# Substitutions in a minibinder against LptA

The target is the lipopolysaccharide transport periplasmic protein LptA from Amylibacter.

Target sequence: MKHILIASMTSLVLFSSPIAAQTGVSLSGPTHDTQQPVQVTADNLTVQQASNSAIFEGNAKVAQGVVRFGADKITVHYDATGKTVSDIVANGAVVFTNGAESAEAQNANFNVNSNMVILTGNVLLLQGSNAISGDTLRLNLTTNQATVSGNVKTVISPN

Starting binder sequence: SSEVTIYLSDDLQKIFKFVIYFFEEAGSLKDIAKNPEFYLKDLDEFDKIFEKAVKKNKKARKELKKVN

All structures and outcomes here are computed, and none has been confirmed by experiment.

## Round 1: Leu8 to Ala, Leu64 to Arg

Q: What happens when the binder trades a loop leucine and a helix leucine for alanine and arginine?

A: The design ranks lower than the start, which remains the template. Ala8 keeps its backbone hydrogen bonds but loses the packing against target Leu125, Leu139 and Ala146. Arg64 leaves target Ala131 and Ile132 and brings positive charge near Lys153. Either could be costly.

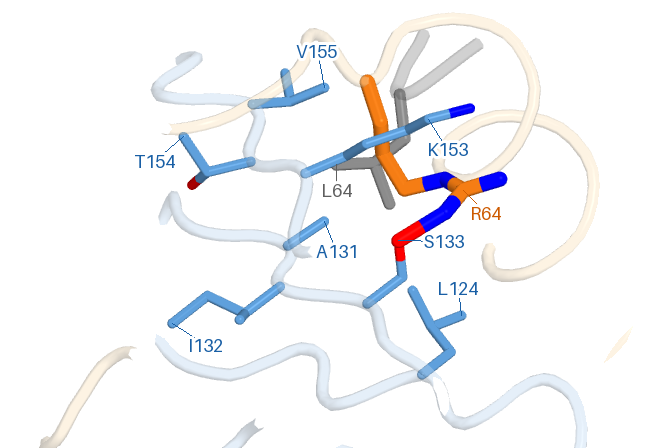
Leu64 to Arg near target Ile132 and Lys153, with the old side chain gray, the new one orange and target residues blue. In every panel, a dashed line is a polar contact in that particular model; the text follows the consensus of the predictions, so the two can differ.

## Round 2: Leu8 to Val, Glu45 to Asp

Q: How does shortening these binder loop residues fare?

A: It is predicted to boost binding, and both substitutions enter the template. Unlike alanine, Val8 still reaches target Leu139, while position 45 only grazes target Arg68 before and after. These contacts leave the gain unexplained.

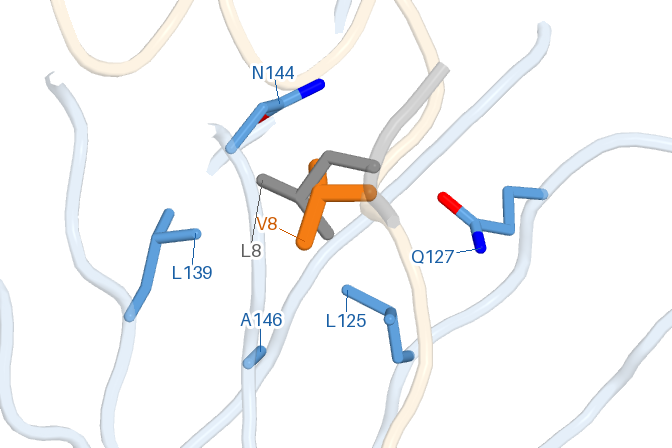
Leu8 to Val beside target Leu139 and Asn144.

## Round 3: Leu29 to Phe, Asn57 to Arg

Q: What does extra bulk do in the binder's second and third helices?

A: This pair underperforms in silico and is dropped. Phe29 trades target Ala54 for Gln49. Arg57 replaces hydrogen bonds to target Ser102 and Glu104 with a Glu104 salt bridge. The smaller originals may simply fit better.

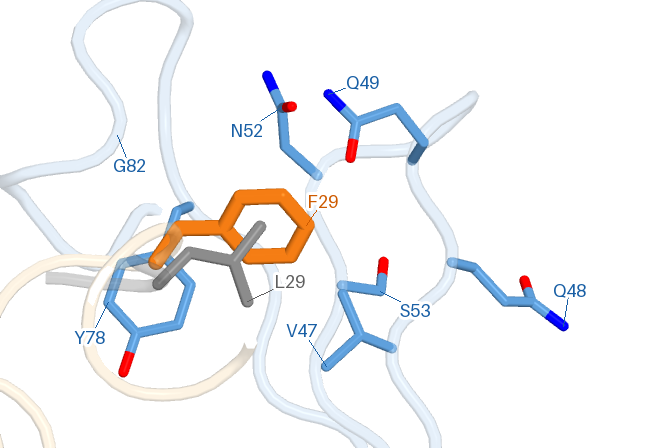
Leu29 to Phe near target Val47, Gln49 and Tyr78.

## Round 4: Phe16 to Arg, Leu43 to Ala

Q: What follows from adding charge to the binder's first helix and trimming a loop residue?

A: The combination is expected to hurt, so the template stands. Arg16 hydrogen-bonds to target Asn115 but abandons most of a hydrophobic pocket that includes Phe96, Val117 and Leu139. Ala43 makes no lasting contact and the binder shifts, probably from losing these nonpolar anchors.

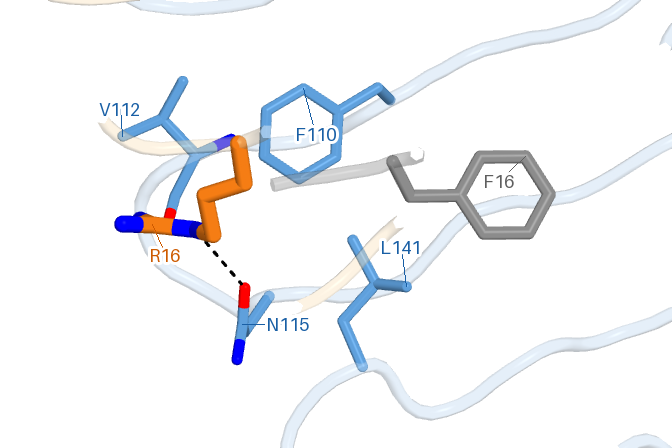
Phe16 to Arg near target Phe110 and Asn115, with the old binder overlaid on the new pose.

## Round 5: Gln13 to Phe, Leu43 to Met

Q: How do a ring in the binder's first helix and a longer loop side chain perform?

A: They outperform the template in silico and are adopted. Phe13 exchanges a hydrogen bond to the target's Leu141 backbone for packing on Leu139 and Leu141. Flexible Met43 extends leucine's reach to target Val40, Val62 and Ala63. Both plausibly bury more nonpolar surface.

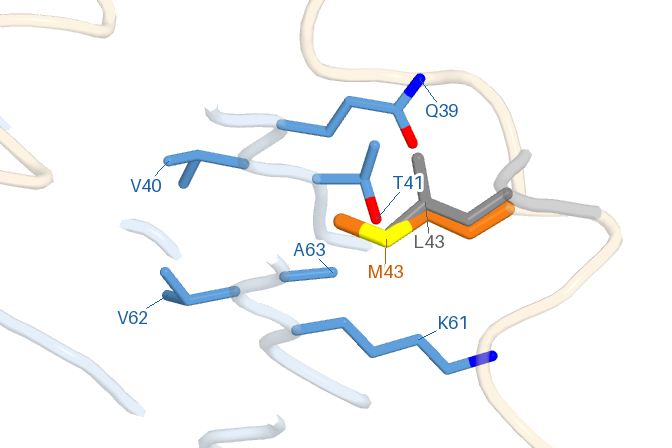
Leu43 to Met along target Gln39, Val40, Val62 and Ala63.

## Round 6: Val19 to Ile, Arg61 to Gln

Q: What comes of enlarging one binder helix residue and neutralizing another?

A: The ranking is essentially unchanged, as is the template. Ile19 meets the same target phenylalanines as valine: Phe69, Phe96 and Phe110. Gln61 loses the salt bridge to target Glu104 and hydrogen bonds to Asn122, which may be dispensable unless Ile19 compensates.

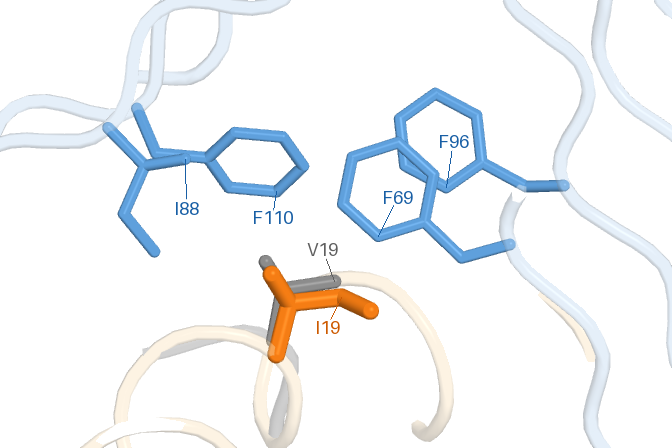
Val19 to Ile among target Phe69, Phe96 and Phe110.

## Round 7: Tyr39 to Asn, Leu64 to Phe

Q: What if the binder loses a ring in a loop and gains one in its third helix?

A: The design ranks far lower and is discarded. Asn39 gives up tyrosine's packing on target Val40, Leu45 and Phe56 and its backbone bond to Ala42. Phe64 keeps leucine's partners and adds target Leu124 and Ser133, making position 39 the likelier cause.

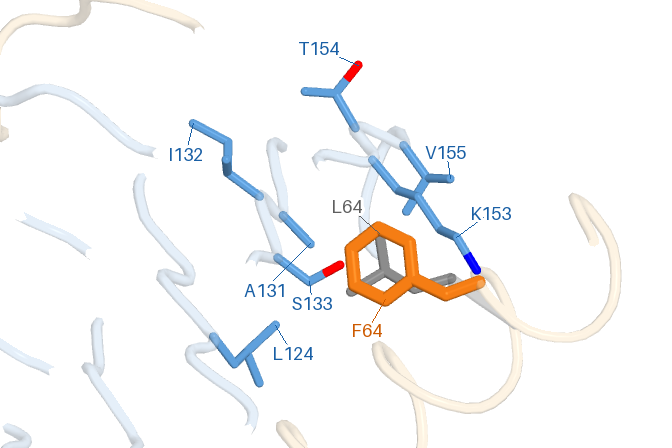
Leu64 to Phe near target Leu124, Ile132 and Ser133.

## Round 8: Val8 to Leu, Phe50 to Tyr

Q: How does restoring the binder's loop leucine combine with a hydroxyl on its third helix?

A: Together they are expected to help, and both carry forward. Leu8 regains target Leu125 and Ala146, while Tyr50 lies against target Arg68, Gly70 and Val95 as phenylalanine did. Fuller packing may contribute, although the reverse substitution at position 8 also belongs to a higher-ranking pair.

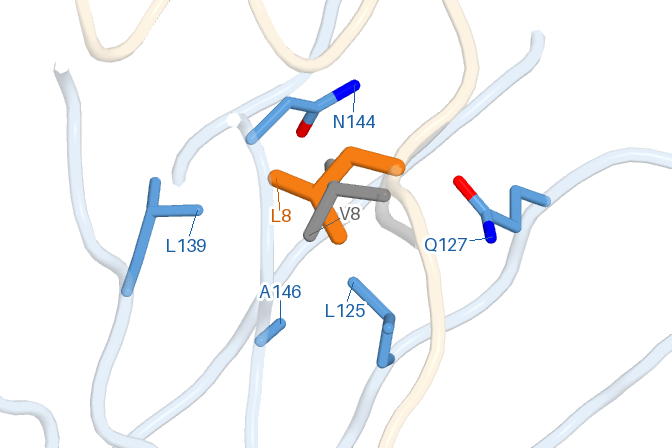
Val8 to Leu beside target Leu125, Leu139 and Ala146.

## Round 9: Ile15 to Val, Glu24 to Lys

Q: What do a trim and a charge reversal do in the binder's first helix?

A: They are predicted to diminish binding sharply and are not kept. Val15 no longer reaches target Thr97. Lys24 loses glutamate's hydrogen bond to the target's Val85 backbone and moves from Thr84 and Val85 to Val112. Both ends of the helix may seat less well.

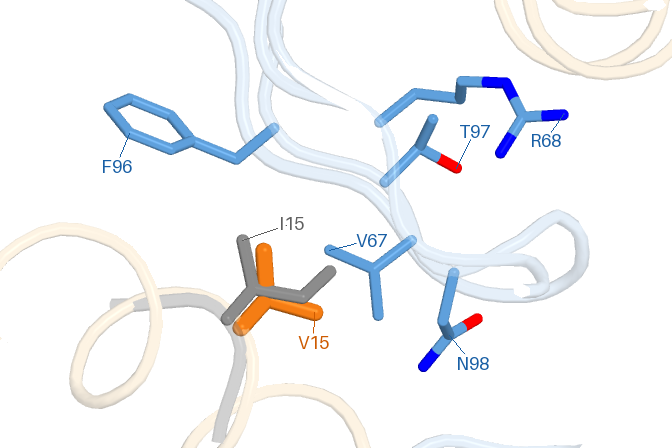
Ile15 to Val near target Val67, Phe96 and Thr97.

## Round 10: Leu12 to Val, Tyr39 to Phe

Q: How does the binder respond to a shorter first-helix residue and a loop ring without its hydroxyl?

A: It ranks lower, leaving the template in place. Phe39 preserves tyrosine's contacts, but Val12 retains only target Glu101, losing Ser102 and Leu125. Valine's shorter reach and weaker preference for helices could be responsible.

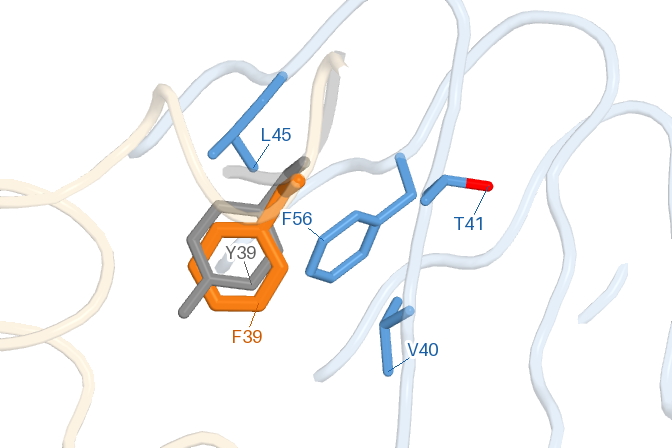
Tyr39 to Phe beside target Val40, Leu45 and Phe56.

## Round 11: Leu40 to Gln, Lys41 to Thr

Q: What is the effect of neutral polar residues at these binder loop positions?

A: They underperform in silico and are set aside. Gln40 swaps packing on target Asn44 for a hydrogen bond to the Asp43 backbone, perhaps a poor exchange. Position 41 only brushes target Thr41 either way.

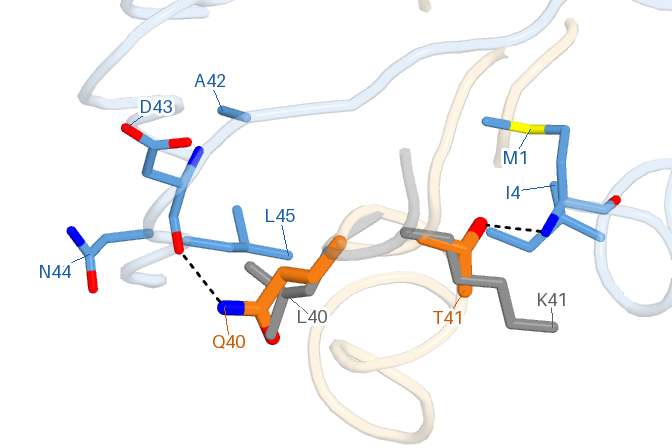
Leu40 to Gln and Lys41 to Thr near target Asp43, Asn44 and Leu45.

## Round 12: Lys41 to Thr, Asp42 to Lys

Q: What if the binder loop's lysine moves along one place, displacing an aspartate?

A: This is expected to hurt, and the template stays. Binder Thr41 hardly meets the target, and position 42 has no stable contact before or after, so direct contacts offer no explanation.

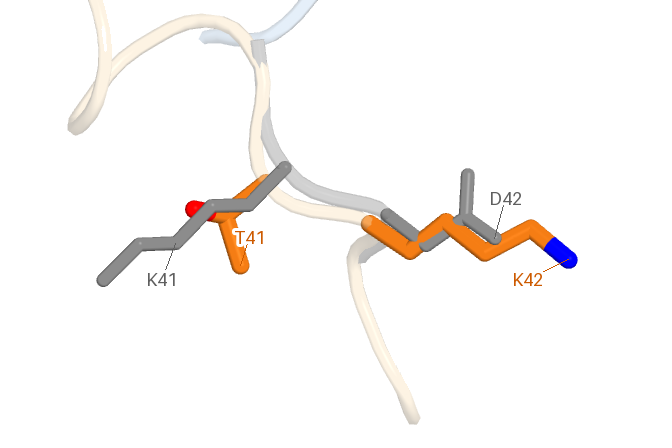
Lys41 to Thr and Asp42 to Lys, with no target residue close enough to draw.

## Round 13: Ile6 to Leu, Ile20 to Lys, Lys41 to Thr

Q: How do substitutions across the binder's strand, first helix and loop combine?

A: The design ranks higher and becomes the template. Leu6 adds packing on target Leu125 and Ala146. Lys20 leaves target Val85, lays its nonpolar stem along Phe110, Val112 and Leu141, and hydrogen-bonds to Asn115. Binder Thr41 now pairs with the target's Val40 backbone. Any of these could contribute.

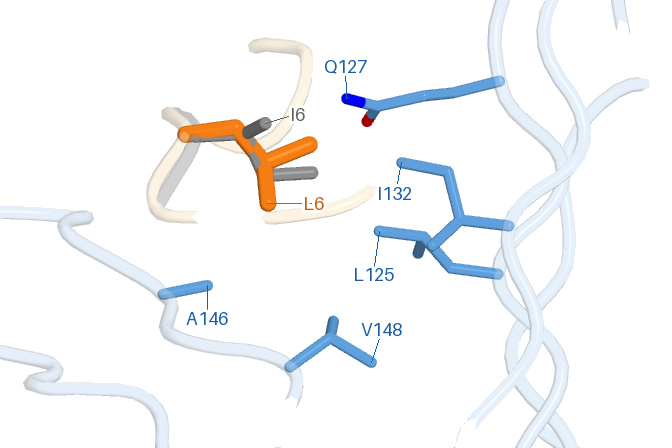
Ile6 to Leu among target Leu125, Ile132 and Ala146.

## Round 14: Leu12 to Phe, Phe23 to Tyr

Q: What do an added ring and an added hydroxyl do in the binder's first helix?

A: The design underperforms badly in silico and is rejected. Phe12 trades target Ser102 for Leu125. Tyr23 leaves the pocket of target Phe56, Val62, Phe69, Ile74, Val76 and Ile88 and touches only Val85, suggesting that this oily site cannot accommodate a hydroxyl.

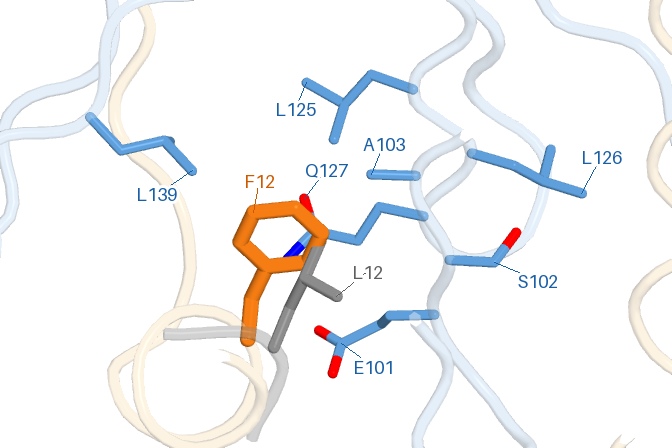
Leu12 to Phe near target Glu101, Ser102 and Leu125.

## Round 15: Ser2 to Asp, Phe13 to Leu

Q: What happens with an acid near the binder's N-terminus and a smaller first-helix residue?

A: Predicted binding holds about level, so the template is retained. Asp2 adds hydrogen bonds to the target backbone at Asn151 and Val152, while Leu13 loses target Leu139 and Leu141. The effects may cancel, or both may be small.

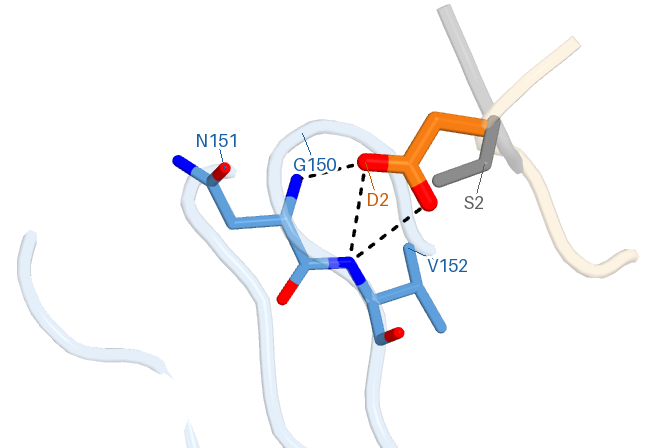
Ser2 to Asp beside target Gly150, Asn151 and Val152, with the old binder overlaid on the new pose.

## Round 16: Lys20 to Met, Glu24 to Gln

Q: How does removing these charges from the binder's first helix fare?

A: It is predicted to diminish binding and is not adopted. Met20 keeps lysine's packing but loses the hydrogen bond to target Asn115. Gln24 moves from target Val112 to bond with the Lys83 and Val85 backbone. Binder Phe23 also loses target Val62 and Phe69, which may matter more.

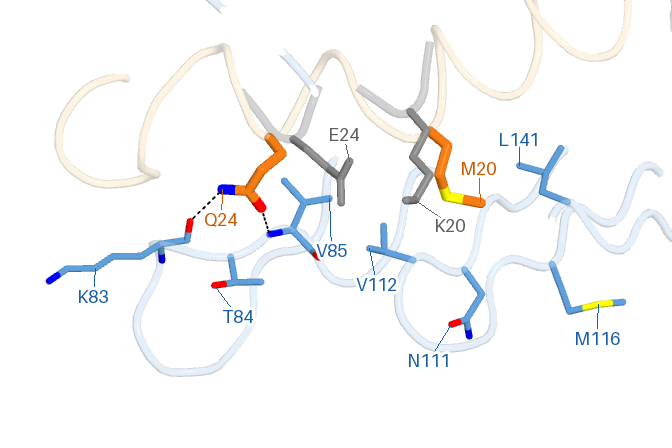
Lys20 to Met and Glu24 to Gln near target Lys83, Val85 and Val112.

## Round 17: Val19 to Ile, Phe23 to His

Q: What results when isoleucine accompanies a polar ring in the binder's first helix?

A: The design ranks much lower and is dropped. Ile19 loses target Phe69, and His23 leaves phenylalanine's pocket for target Val85, Phe110 and Val112. Since Ile19 appears tolerated in round 6, histidine's polarity is the likelier problem.

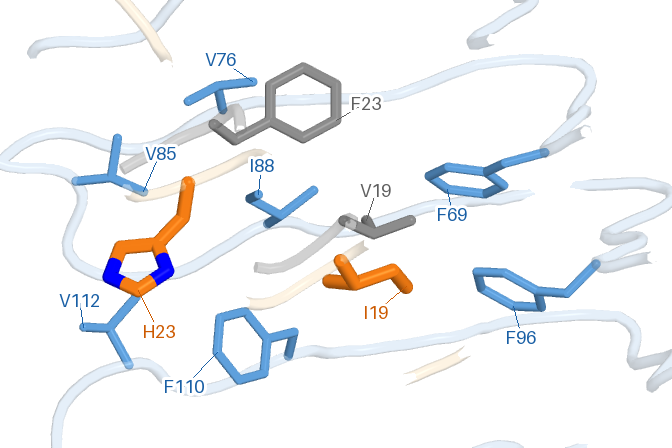
Phe23 to His and Val19 to Ile near target Phe69, Val76 and Phe110.

## What the predictions favor

The best design comes from round 13 and ranks far higher than the start, with a confidently predicted interface. It carries Leu6, Phe13, Lys20, Thr41, Met43, Asp45 and Tyr50.

Final binder sequence: SSEVTLYLSDDLFKIFKFVKYFFEEAGSLKDIAKNPEFYLTDMDDFDKIYEKAVKKNKKARKELKKVN

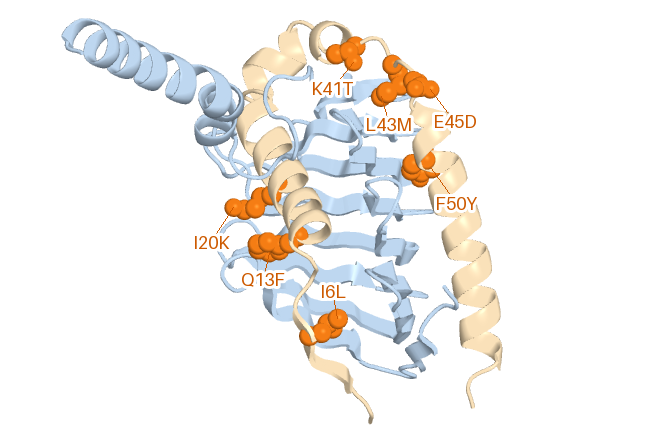
The final complex, with the target pale blue, the binder pale orange and side chains that differ from the start as orange spheres.

The predictions favor a binder strand paired with the target backbone at Ala146 and Val148, with binder Leu6 and Leu8 covering target Leu125 and Ala146. The binder's first helix supplies the hydrophobic core: Phe16 against target Phe96 and Phe110, and Phe23 in the pocket around Phe56 and Ile74. Binder Leu12, Phe13 and Ile15 add packing, while Lys20 offers a nonpolar stem and a polar tip for target Asn115.

Elsewhere on the binder, the favored choices are leucine at 29, 40 and 64, methionine at 43, and asparagine at 57 facing target Ser102 and Glu104. A ring at 39 also seems useful, although it makes no steady contact in the final model.

The main things to avoid appear to be polar rings at binder position 23, charge at 16, and trimming 8 or 43 to alanine or 12 or 15 to valine. Every substitution is tested alongside another, so these individual preferences remain inferences.